Scientist: The target is from Arabidopsis thaliana putative ribonuclease H protein At1g65750: CVGWVKVNTDGASRGNPGLASAGGVLRDCTGAWCGGFSLNIGRCSAPQAELWGVYYGLYFAWEKKVPRVELEVDSEVIVGFLKTGISDSHPLSFLVRLCHGFLQKDWLVRIVHVYREANRLADGLANYAFS

The starting antibody Fv, with heavy (HC) and light (LC) chains each numbered sequentially, is: VH: QVQLVQSGAEVKKPGASVKVSCKASGYTFDDDYMHWVRQAPGQGLEWMGRIQVFLGFTKYAPRLQDRVTMTRDTSTSTVYMELSSLRSEDTAVYYCARDDPDDPDGLYYWGQGTTVTVSS VL: DVVMTQSPLSLPVTLGQPASISCKSSQSLVNYGGNTFLNWFQQRPGQSPRRLIYEASNRDSGVPDRFSGSGSGTDFTLKISRVEAEDVGVYYCMQDLQTPYTFGQGTRLEIK

This is the structural model for those sequences.
């Protein structure tokens, strides 16, 4: 996918809820490193940590002026929320709406589910934030 | 194989609206963008806008944004473009176009085009 | 809006001879990561547009190697090394870095 940047994101939580972190990596279509992040995000549930990972992945891609993003997430549930939305009363609705704010900007975003082994670096960066 | 099949030609009077459909097949409809491009007789190509198929978010060309609406129906794998308050200048062939699903570069697949004629 | 300016607008060519089409953008089409958001399309008489080149220089599958794209920043060129009868049509450059996506005016290639 020439011209696309892959953004792999993950979140981790020590408990549900518990101490939480987010990690991500940005790579071009050749696999070359374009950036990454590893962040402490306070206390939240595991799905909240994953959505914060998505939010910051999109945030950093936007700040880098990436015009085309393939967002890769290893949770089908989170992909589902991002692609179909959720009700305003759902506990995750605020975070989904923040992510949707990025989806409406002047860029192209594809959202795909990947298997955990394809997301290992993002998972590693999320877990690194605990150390 | 990816195919984009558009609705048939339309003749409209000034001030009316037209709704053109674009039915996609041969690919998973819900992870891509659909673009609309028009071409007036003897003229070049003009990008009208795009719709993000899975959530329905749209981006329109500023010149048309007051008059154009793009929607989709995922159950029929169809995207629609509606242009309102038609003028004779809107006479054109209207194309839908999308990325290659396996190599997502823009505007790779094109529909056959839909001729819209606006005349009194 | 990014303005795309093509030259020439009309290009009569003798069969077997080379052809060259210029496209200039009003601003750089190179993103932060070094990718160039410039595409070339061919529209044969009575047909839908067909993409030939993406990212300034990459040929799409099935496009003959006599077509080549080059350039960077704001100045781009499409070359046909040896024009064939099937190459008759209108050629457009297009930028897809930012909305609204914009096309050049088109270059009509005809056989003399």
């Amino acid at each position: 996918c020439v011209g696309w940047v892959k953004v792999n994101t993950d979140g981790a939580s020590r408990g549900n809820p518990g101490l939480a972190s987010a990690g991500g990596v940005l790579r071009d279509c050749t696999g070359a490193w374009c950036g990454g992040f590893s962040l402490n995000i306070g206390r939240c549930s595991a799905p909240q940590a994953e959505l914060w990972g998505v939010y910051y992945g999109l945030y950093f891609a936007w700040e880098k002026k990436v015009p085309r993003v393939e967002l890769e997430v290893d949770s089908e549930v989170i992909v589902g929320f991002l692609k179909t939305g959720i009700s305003d009363s759902h506990p995750l609705s605020f975070l989904v709406r923040l992510c949707h704010g990025f989806l409406q900007k002047d860029w192209l975003v594809r959202i795909v589910h990947v298997y955990r082994e394809a997301n290992r670096l993002a998972d590693g960066l999320a877990n690194y934030a605990f150390s | 194989q990816v195919q984009l099949v558009q609705s048939g030609a339309e003749v409209k009077k000034p001030g009316a609206s037209v709704k053109v459909s674009c039915k996609a097949s041969g690919y998973t409809f819900d992870d891509d963008y659909m673009h609309w491009v028009r071409q007036a007789p003897g003229q070049g190509l003009e990008w009208m806008g795009r719709i993000q198929v899975f959530l329905g978010f749209t981006k329109y060309a500023p010149r048309l944004q007051d008059r154009v609406t793009m929607t989709r129906d995922t159950s029929t794998s169809t995207v629609y473009m509606e242009l309102s308050s038609l003028r004779s200048e809107d006479t054109a062939v209207y194309y839908c176009a999308r990325d290659d699903p396996d190599d997502p570069d823009g505007l790779y697949y094109w529909g056959q085009g839909t001729t819209v004629t606006v005349s009194s | 809006d990014v303005v795309m300016t093509q030259s020439p607008l009309s290009l009569p060519v003798t069969l077997g001879q080379p052809a060259s089409i210029s496209c200039k953008s009003s601003q750089s089409l190179v993103n932060y990561g070094g990718n160039t958001f410039l595409n070339w399309f061919q529209q044969r008489p009575g047909q839908s547009p067909r993409r030939l080149i993406y990212e300034a220089s990459n040929r799409d599958s099935g496009v003959p190697d006599r077509f080549s794209g080059s350039g960077s920043g704001t100045d781009f060129t499409l070359k046909i090394s040896r024009v064939e009868a099937e190459d008759v049509g209108v050629y457009y450059c297009m930028q897809d870095l930012q909305t609204p996506y914009t096309f050049g005016q088109g270059t009509r290639l005809e056989i003399k």

All structures and binding changes here are computed predictions, not laboratory measurements.

The first trial combines HC D31E and L55H with LC Q98R and Y101I. HC L55 rests against target K83 and H100, while the others graze target K83, R110, D106 or L108. Does this impair binding?

Colleague: Yes, predicted binding is severely impaired, so the starting Fv remains the working design. No reliable pose emerges to show why.

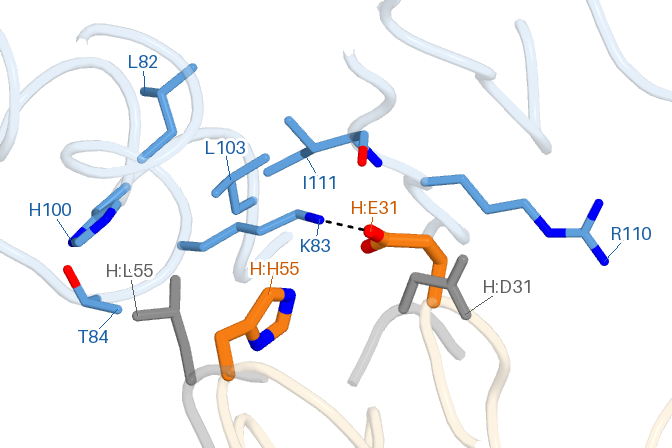
HC D31E and L55H near target K83, H100 and R110, with old side chains gray, new ones orange and target residues blue. Throughout, dashed lines are the polar contacts of just the one model drawn; the discussion ignores those that don't recur across predictions.

Scientist: HC F54 touches target K83 and I111, HC P104 holds target W4, and LC Y32 meets target K64. Is binding impaired by HC F54W and P104A with LC Y32F?

Colleague: Not at all; predicted binding is enhanced, and all three carry forward. HC W54 adds target L103, while HC A104 loses steady contact. In CDR-L1, LC F32 adds target C34 and V66. Shedding the hydroxyl may suit that nonpolar patch, though no substitution is isolated.

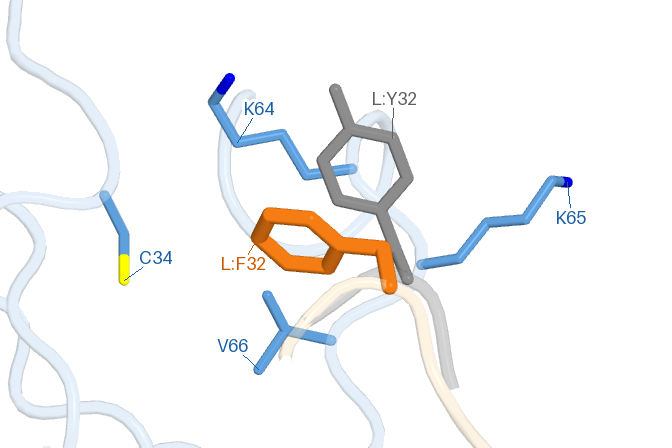
LC Y32F beside target C34, K64 and V66.

Scientist: HC D31, in CDR-H1, only grazes target K83 and R110. Is HC D31Q, with LC F32W at that patch, a downgrade?

Colleague: Yes, a predicted downgrade. HC Q31 hydrogen-bonds to the target's I111 backbone and LC W32 to its K64 backbone. However, LC W32 leaves target V66 and CDR-H2 loses packing, which may outweigh those bonds.

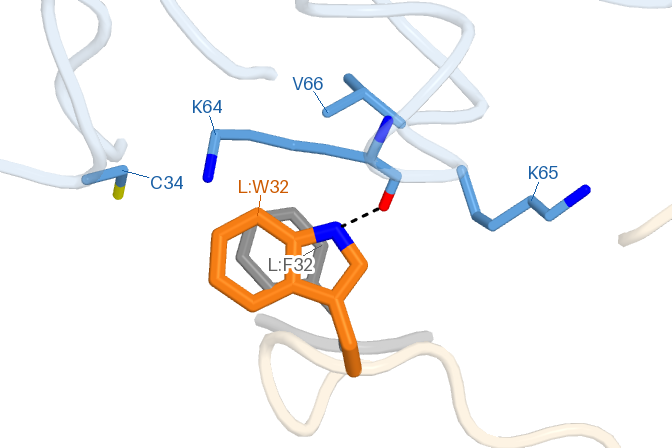
LC F32W beside target C34, K64, K65 and V66.

Scientist: HC W54 touches target K83, L103 and I111; LC F37 touches target G3, P67 and R68. Does HC W54F with LC F37Y impair binding?

Colleague: No; modelled binding is left intact, and the working design stays. HC F54 gives up target L103, while LC Y37 bonds to the target's G3 backbone. Either both changes are minor or they offset each other.

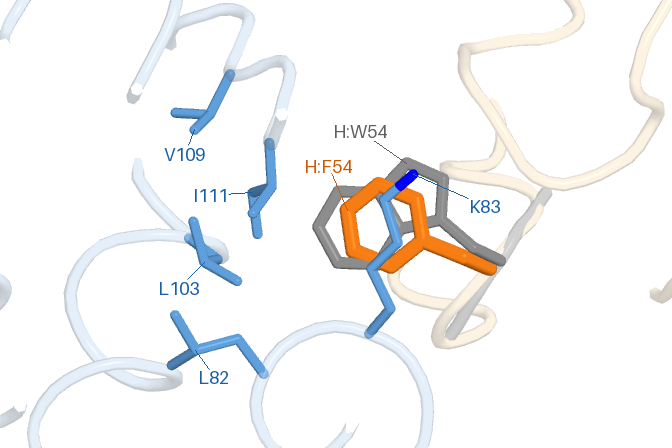
HC W54F near target K83, L103 and I111.

Scientist: HC L55 lies against target K83, T84 and H100, and HC P101 brushes target C1 and R110. Is binding impaired by HC L55P and P101L with the reversion LC F32Y?

Colleague: Yes, impaired in the prediction. HC L101 engages target R110, but LC Y32 withdraws from its patch and HC R50 loses its salt bridge to target D106. Proline may also distort CDR-H2.

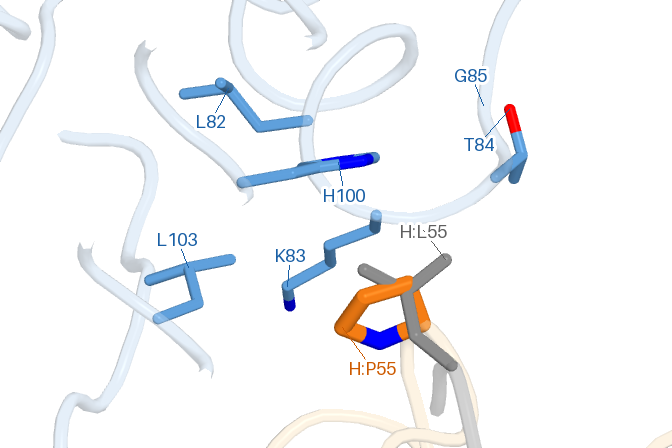
HC L55P near target K83, T84, H100 and L103.

Scientist: In CDR-H3, HC D105 touches target W4 and forms a salt bridge with target R68. LC N31 touches target P67. Should HC D105Y with LC N31S count as a downgrade?

Colleague: No, a predicted upgrade, and both join the working design. HC Y105 covers target V2 and G3, HC A104 pairs backbones with target V2, and LC S31 keeps target P67. A closer fit along the target's N-terminal loop may repay the lost salt bridge.

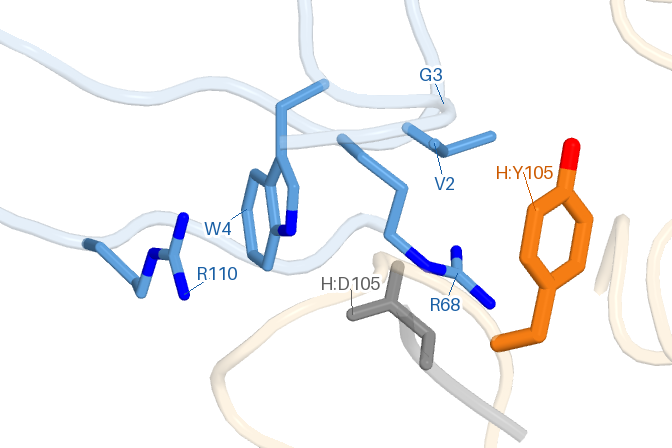
HC D105Y near target V2, G3, W4 and R68.

Scientist: In CDR-L3, LC Q98 skims target D106, while LC T99 bonds to it through backbone and side chain. Do LC Q98K and T99S impair binding?

Colleague: No; predicted binding holds, though neither is adopted. The lysine stays peripheral, and serine keeps both hydrogen bonds, suggesting that threonine's methyl group is dispensable.

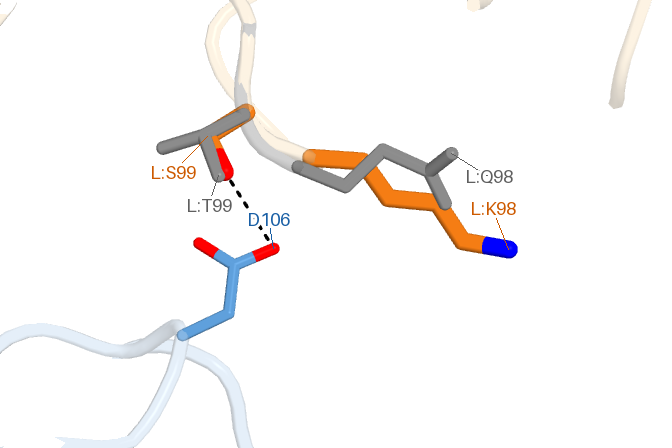
LC T99S and Q98K beside target D106.

Scientist: HC F57 lies on the target helix at H100, L103 and Q104. LC F32 now covers target V5, C34, K64 and V66, and framework LC Y54 grazes target V2. Is binding impaired by HC F57H with LC F32A and Y54F?

Colleague: Yes, it is predicted to weaken. HC H57 bonds to target Q104 but leaves L103, and LC A32 hardly reaches its patch. Lost hydrophobic contact probably outweighs LC F54 settling against target V2.

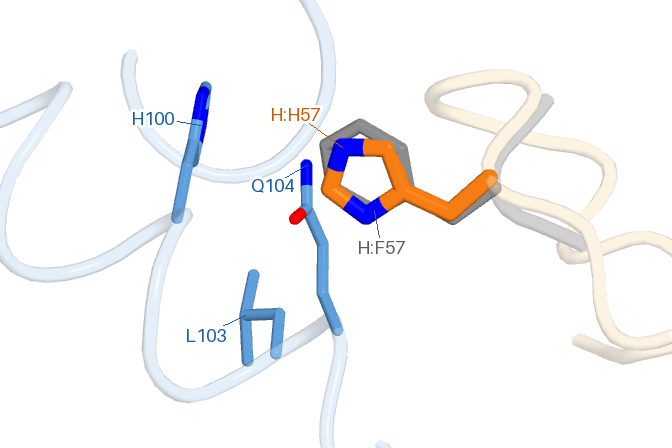
HC F57H against target H100, L103 and Q104.

Scientist: HC Y33 touches target L108 and bonds to the V109 backbone. HC W54 and L55 flank target K83, and LC F32 fills its patch. Is HC Y33K, W54I and L55N with LC F32M a downgrade?

Colleague: Yes, a large predicted downgrade, with no dependable pose. Removing three aromatic rings and a leucine together plausibly strips away too much packing.

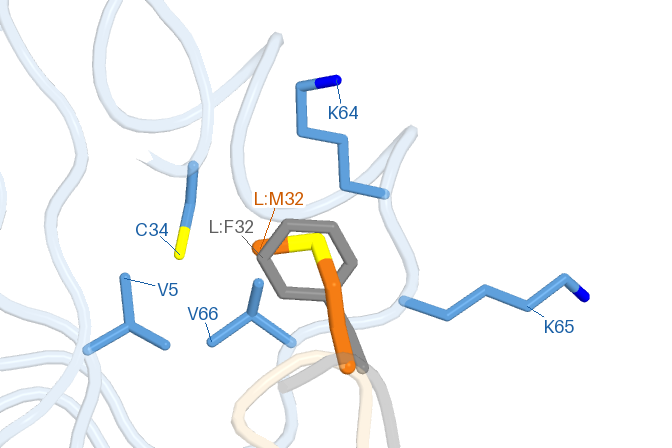
LC F32M near target V5, C34, K64 and V66.

Scientist: HC Y108 has no steady contact, LC N35 touches target G3, and LC Q98 skims target D106. Does HC Y108E with LC N35Y and Q98K impair binding?

Colleague: Yes, computed binding is impaired. LC Y35 reaches target V2 and C29, but CDR-H3 loses backbone bonds to target V2 and R110. Since LC Q98K is tolerated earlier, the other substitutions more likely unsettle that loop.

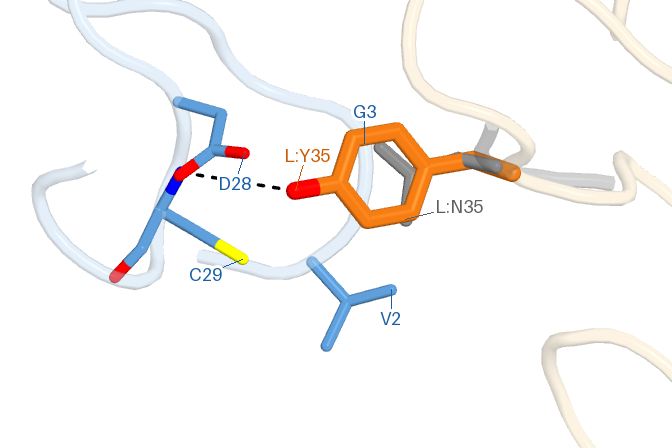
LC N35Y near target V2, G3 and C29.

Scientist: Near that G3 contact, LC F37 touches target P67 and R68, and LC L97 also meets P67. Is binding impaired by LC N35L, F37Y and L97I?

Colleague: Yes, the prediction is weaker binding. LC L35 keeps target G3 and LC Y37 bonds to its backbone, but LC I97 pulls back from target P67 and LC Y101 loses a bond to target R68. Isoleucine's branching may fit less well here.

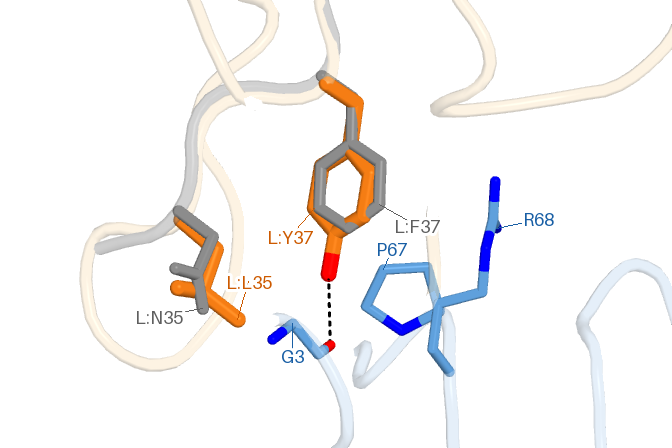
LC F37Y and N35L near target G3, P67 and R68.

Scientist: HC D31 now forms a salt bridge with target K83. LC S31 and F37 touch target P67, beside the LC F32 patch. Is HC D31N with LC S31T, F32Y and F37Y a downgrade?

Colleague: Yes, a modelled downgrade. The asparagine and both tyrosines bond to target backbone, yet LC Y32 loses target V5 and V66, LC T31 loosens, and CDR-H2 sheds contacts. Again, hydrogen bonds seem a poor exchange for packing.

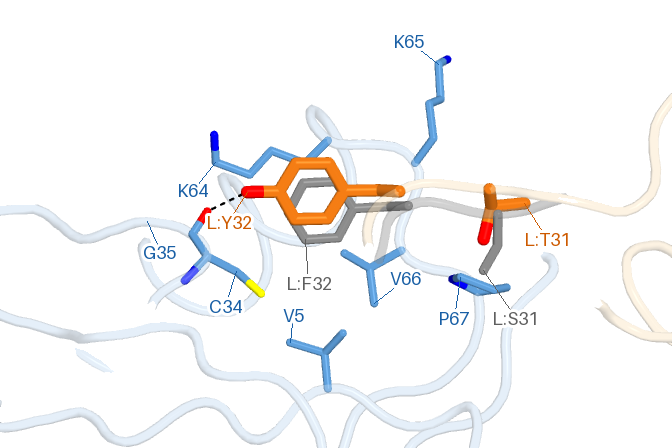
LC F32Y and S31T near target C34, K64, V66 and P67.

Scientist: HC A104 contacts target V2, G3, W4 and R68. Does HC A104G impair binding, alongside HC D31N at the target K83 contact and LC T99S at target D106?

Colleague: No; expected binding is about the same, and the working design stands. HC G104 loses packing but makes backbone bonds to target W4 and R68. HC N31 bonds to the target's I111 backbone, HC D30 takes over the salt bridge, and LC S99 keeps its bonds. These changes apparently balance.

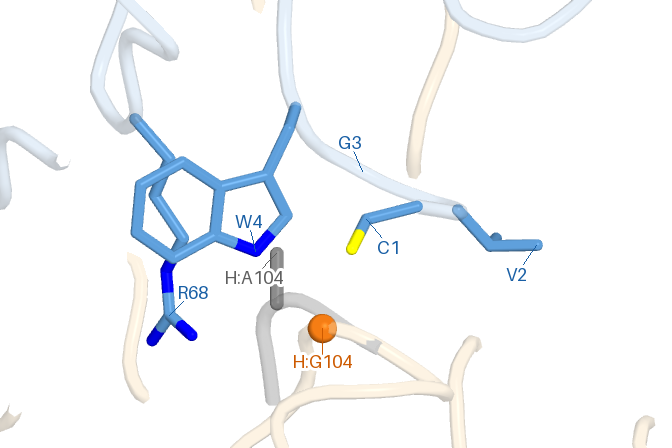
HC A104G near target V2, G3, W4 and R68.

Scientist: LC D96 forms a salt bridge with target R68, LC T99 grips target D106, and LC F32 covers its patch. Is binding impaired by LC F32W, D96Y and T99N?

Colleague: Yes, predicted binding falls. Tryptophan keeps the patch this time, but LC Y96 loses the salt bridge and LC N99 the backbone bond to target D106. That points toward those CDR-L3 anchors without separating them.

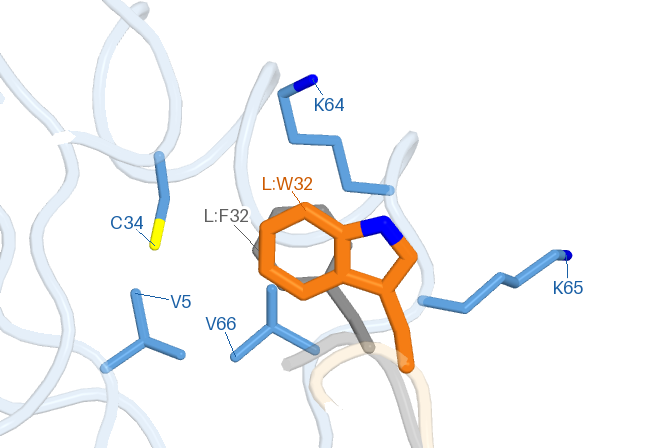
LC F32W against target V5, C34, K64 and V66.

Scientist: HC K59, in CDR-H2, touches target D106, as does LC T99. Would HC K59N with LC T99N be a downgrade?

Colleague: Yes, a computed downgrade. Both asparagines bond to target D106, but LC N99 again lacks the backbone bond, and HC R50 loses its bond to target W107. The polar network here seems sensitive to geometry.

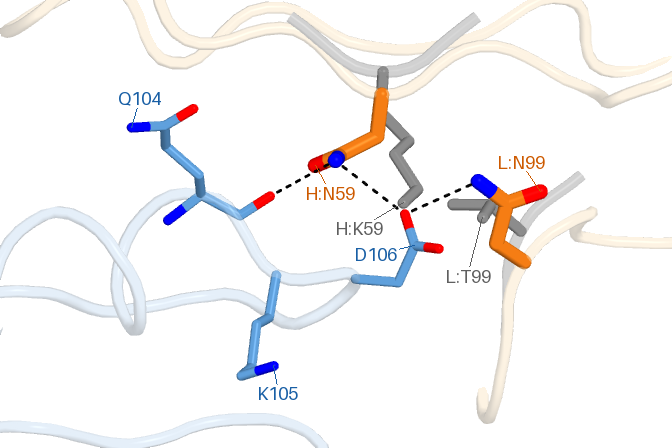
HC K59N and LC T99N near target Q104 and D106.

Scientist: HC Q52 grazes target L103, and LC G33 has no steady contact. Do HC Q52N and LC G33N impair binding when joined by HC D31N and LC T99S, at the target K83 and D106 contacts?

Colleague: No, they improve predicted binding, and all four are kept. HC N31 lies against target R110 and I111 and bonds to the latter's backbone, while HC D30 pairs with target K83. LC S99 keeps its bonds, LC N33 brushes target V5, D28 and C34, and HC N52 makes no steady contact. The HC N31 and LC S99 bonds also appear in a neutral trial, so contacts don't fully explain the gain.

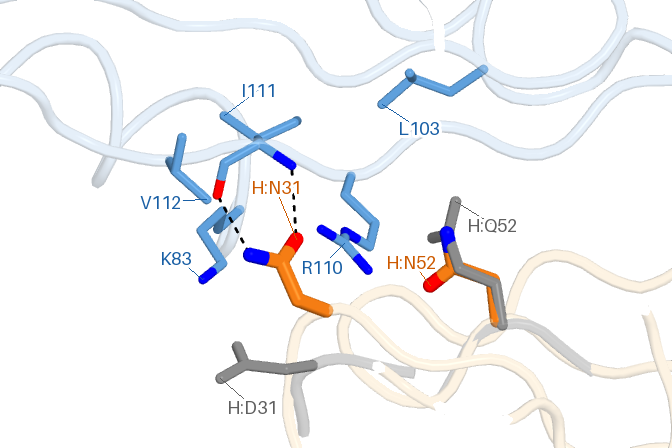
HC D31N and Q52N near target K83, L103, R110 and I111.

Scientist: HC R50 engages target D106, W107 and L108, HC N31 holds target I111, and HC Y105 covers target V2 and G3. Is binding impaired by HC N31D, R50D and Y105D?

Colleague: Yes, impaired as modelled. The two reversions restore their earlier salt bridges, but HC D50 merely grazes target L108. An acid near target D106 is probably unfavorable, though the reversions may contribute.

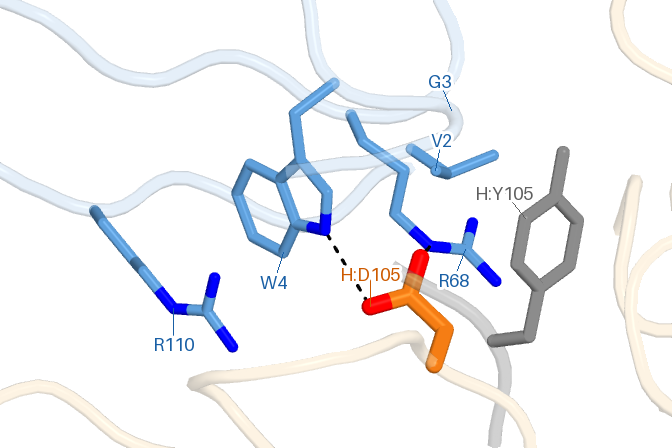
HC Y105D near target V2, G3, W4 and R68.

Scientist: HC A104 and Y105 both contact target V2 and G3, with the alanine also reaching W4 and R68. Is HC A104Y with Y105S a downgrade?

Colleague: No, essentially a lateral move in the prediction, and it isn't adopted. HC Y104 takes over target V2, while HC S105 bonds to target R68. The neighbors appear able to exchange roles.

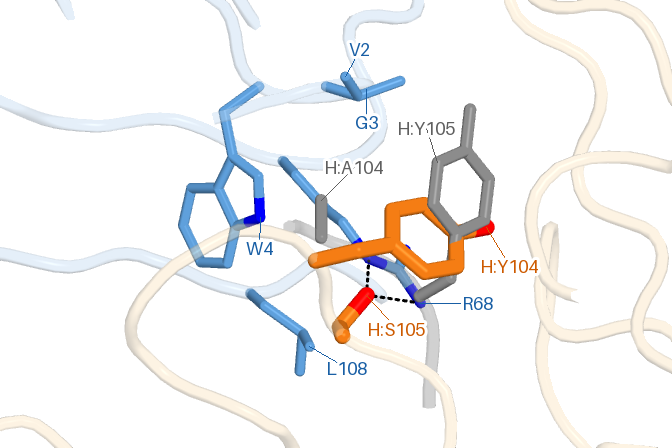
HC A104Y and Y105S near target V2, G3 and R68.

Scientist: HC Y33 holds target L108 and V109, HC W54 touches target K83, and LC F32 covers its patch. Do HC Y33L and W54Y with LC F32L impair binding?

Colleague: Yes, predicted binding drops sharply, leaving no trustworthy pose. An earlier collapse also alters these three positions, suggesting that some of their side chains are important, without showing which.

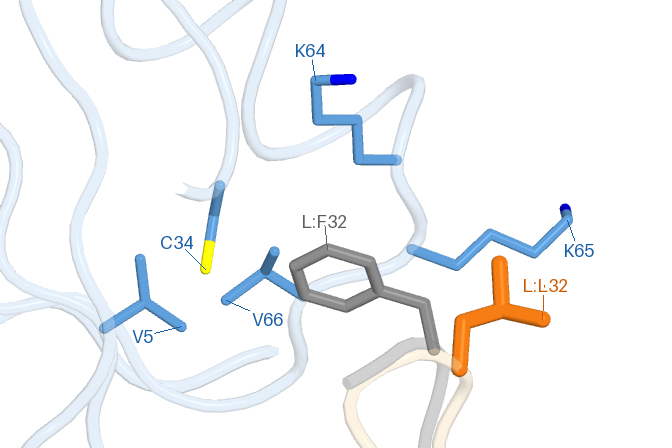
LC F32L near target V5, C34, K64 and V66.

Scientist: Which design comes out best?

Colleague: The one carrying HC D31N, Q52N, F54W, P104A and D105Y with LC N31S, Y32F, G33N and T99S. It has a confidently modelled interface and far better predicted binding than the start: VH: QVQLVQSGAEVKKPGASVKVSCKASGYTFDNDYMHWVRQAPGQGLEWMGRINVWLGFTKYAPRLQDRVTMTRDTSTSTVYMELSSLRSEDTAVYYCARDDPDDAYGLYYWGQGTTVTVSS VL: DVVMTQSPLSLPVTLGQPASISCKSSQSLVSFNGNTFLNWFQQRPGQSPRRLIYEASNRDSGVPDRFSGSGSGTDFTLKISRVEAEDVGVYYCMQDLQSPYTFGQGTRLEIK

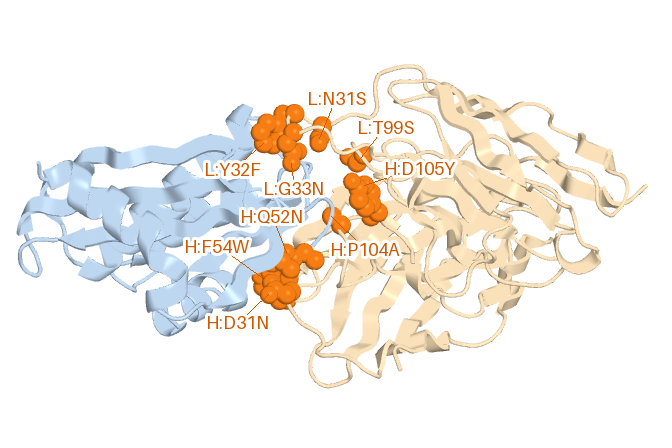
The final complex, with the target pale blue, the binder pale orange and side chains that differ from the start as orange spheres.

Scientist: What does this target want from a binder?

Colleague: The predictions favor aromatic packing supported by well-placed polar anchors, although grouped substitutions leave individual credit uncertain. Packing comes from LC F32 on target V5, C34, K64 and V66, HC Y33 on target L108, and HC W54, L55 and F57 across the target helices. Phenylalanine also seems acceptable at HC 54.

The favored anchors are basic HC R50 and a small hydroxyl residue at LC 99 for target D106, and acidic LC D96 for target R68. HC N31 suits the target's I111 backbone, with HC D30 facing target K83. The target's N-terminal loop appears to prefer a tyrosine beside a small residue at HC 104 and 105, in either order.

The predictions disfavor combinations that replace LC F32, remove the HC Y33 ring, disturb HC L55 or F57, remove those charged anchors, or put asparagine at LC 99. Extra hydrogen bonds often fail to make up for lost packing.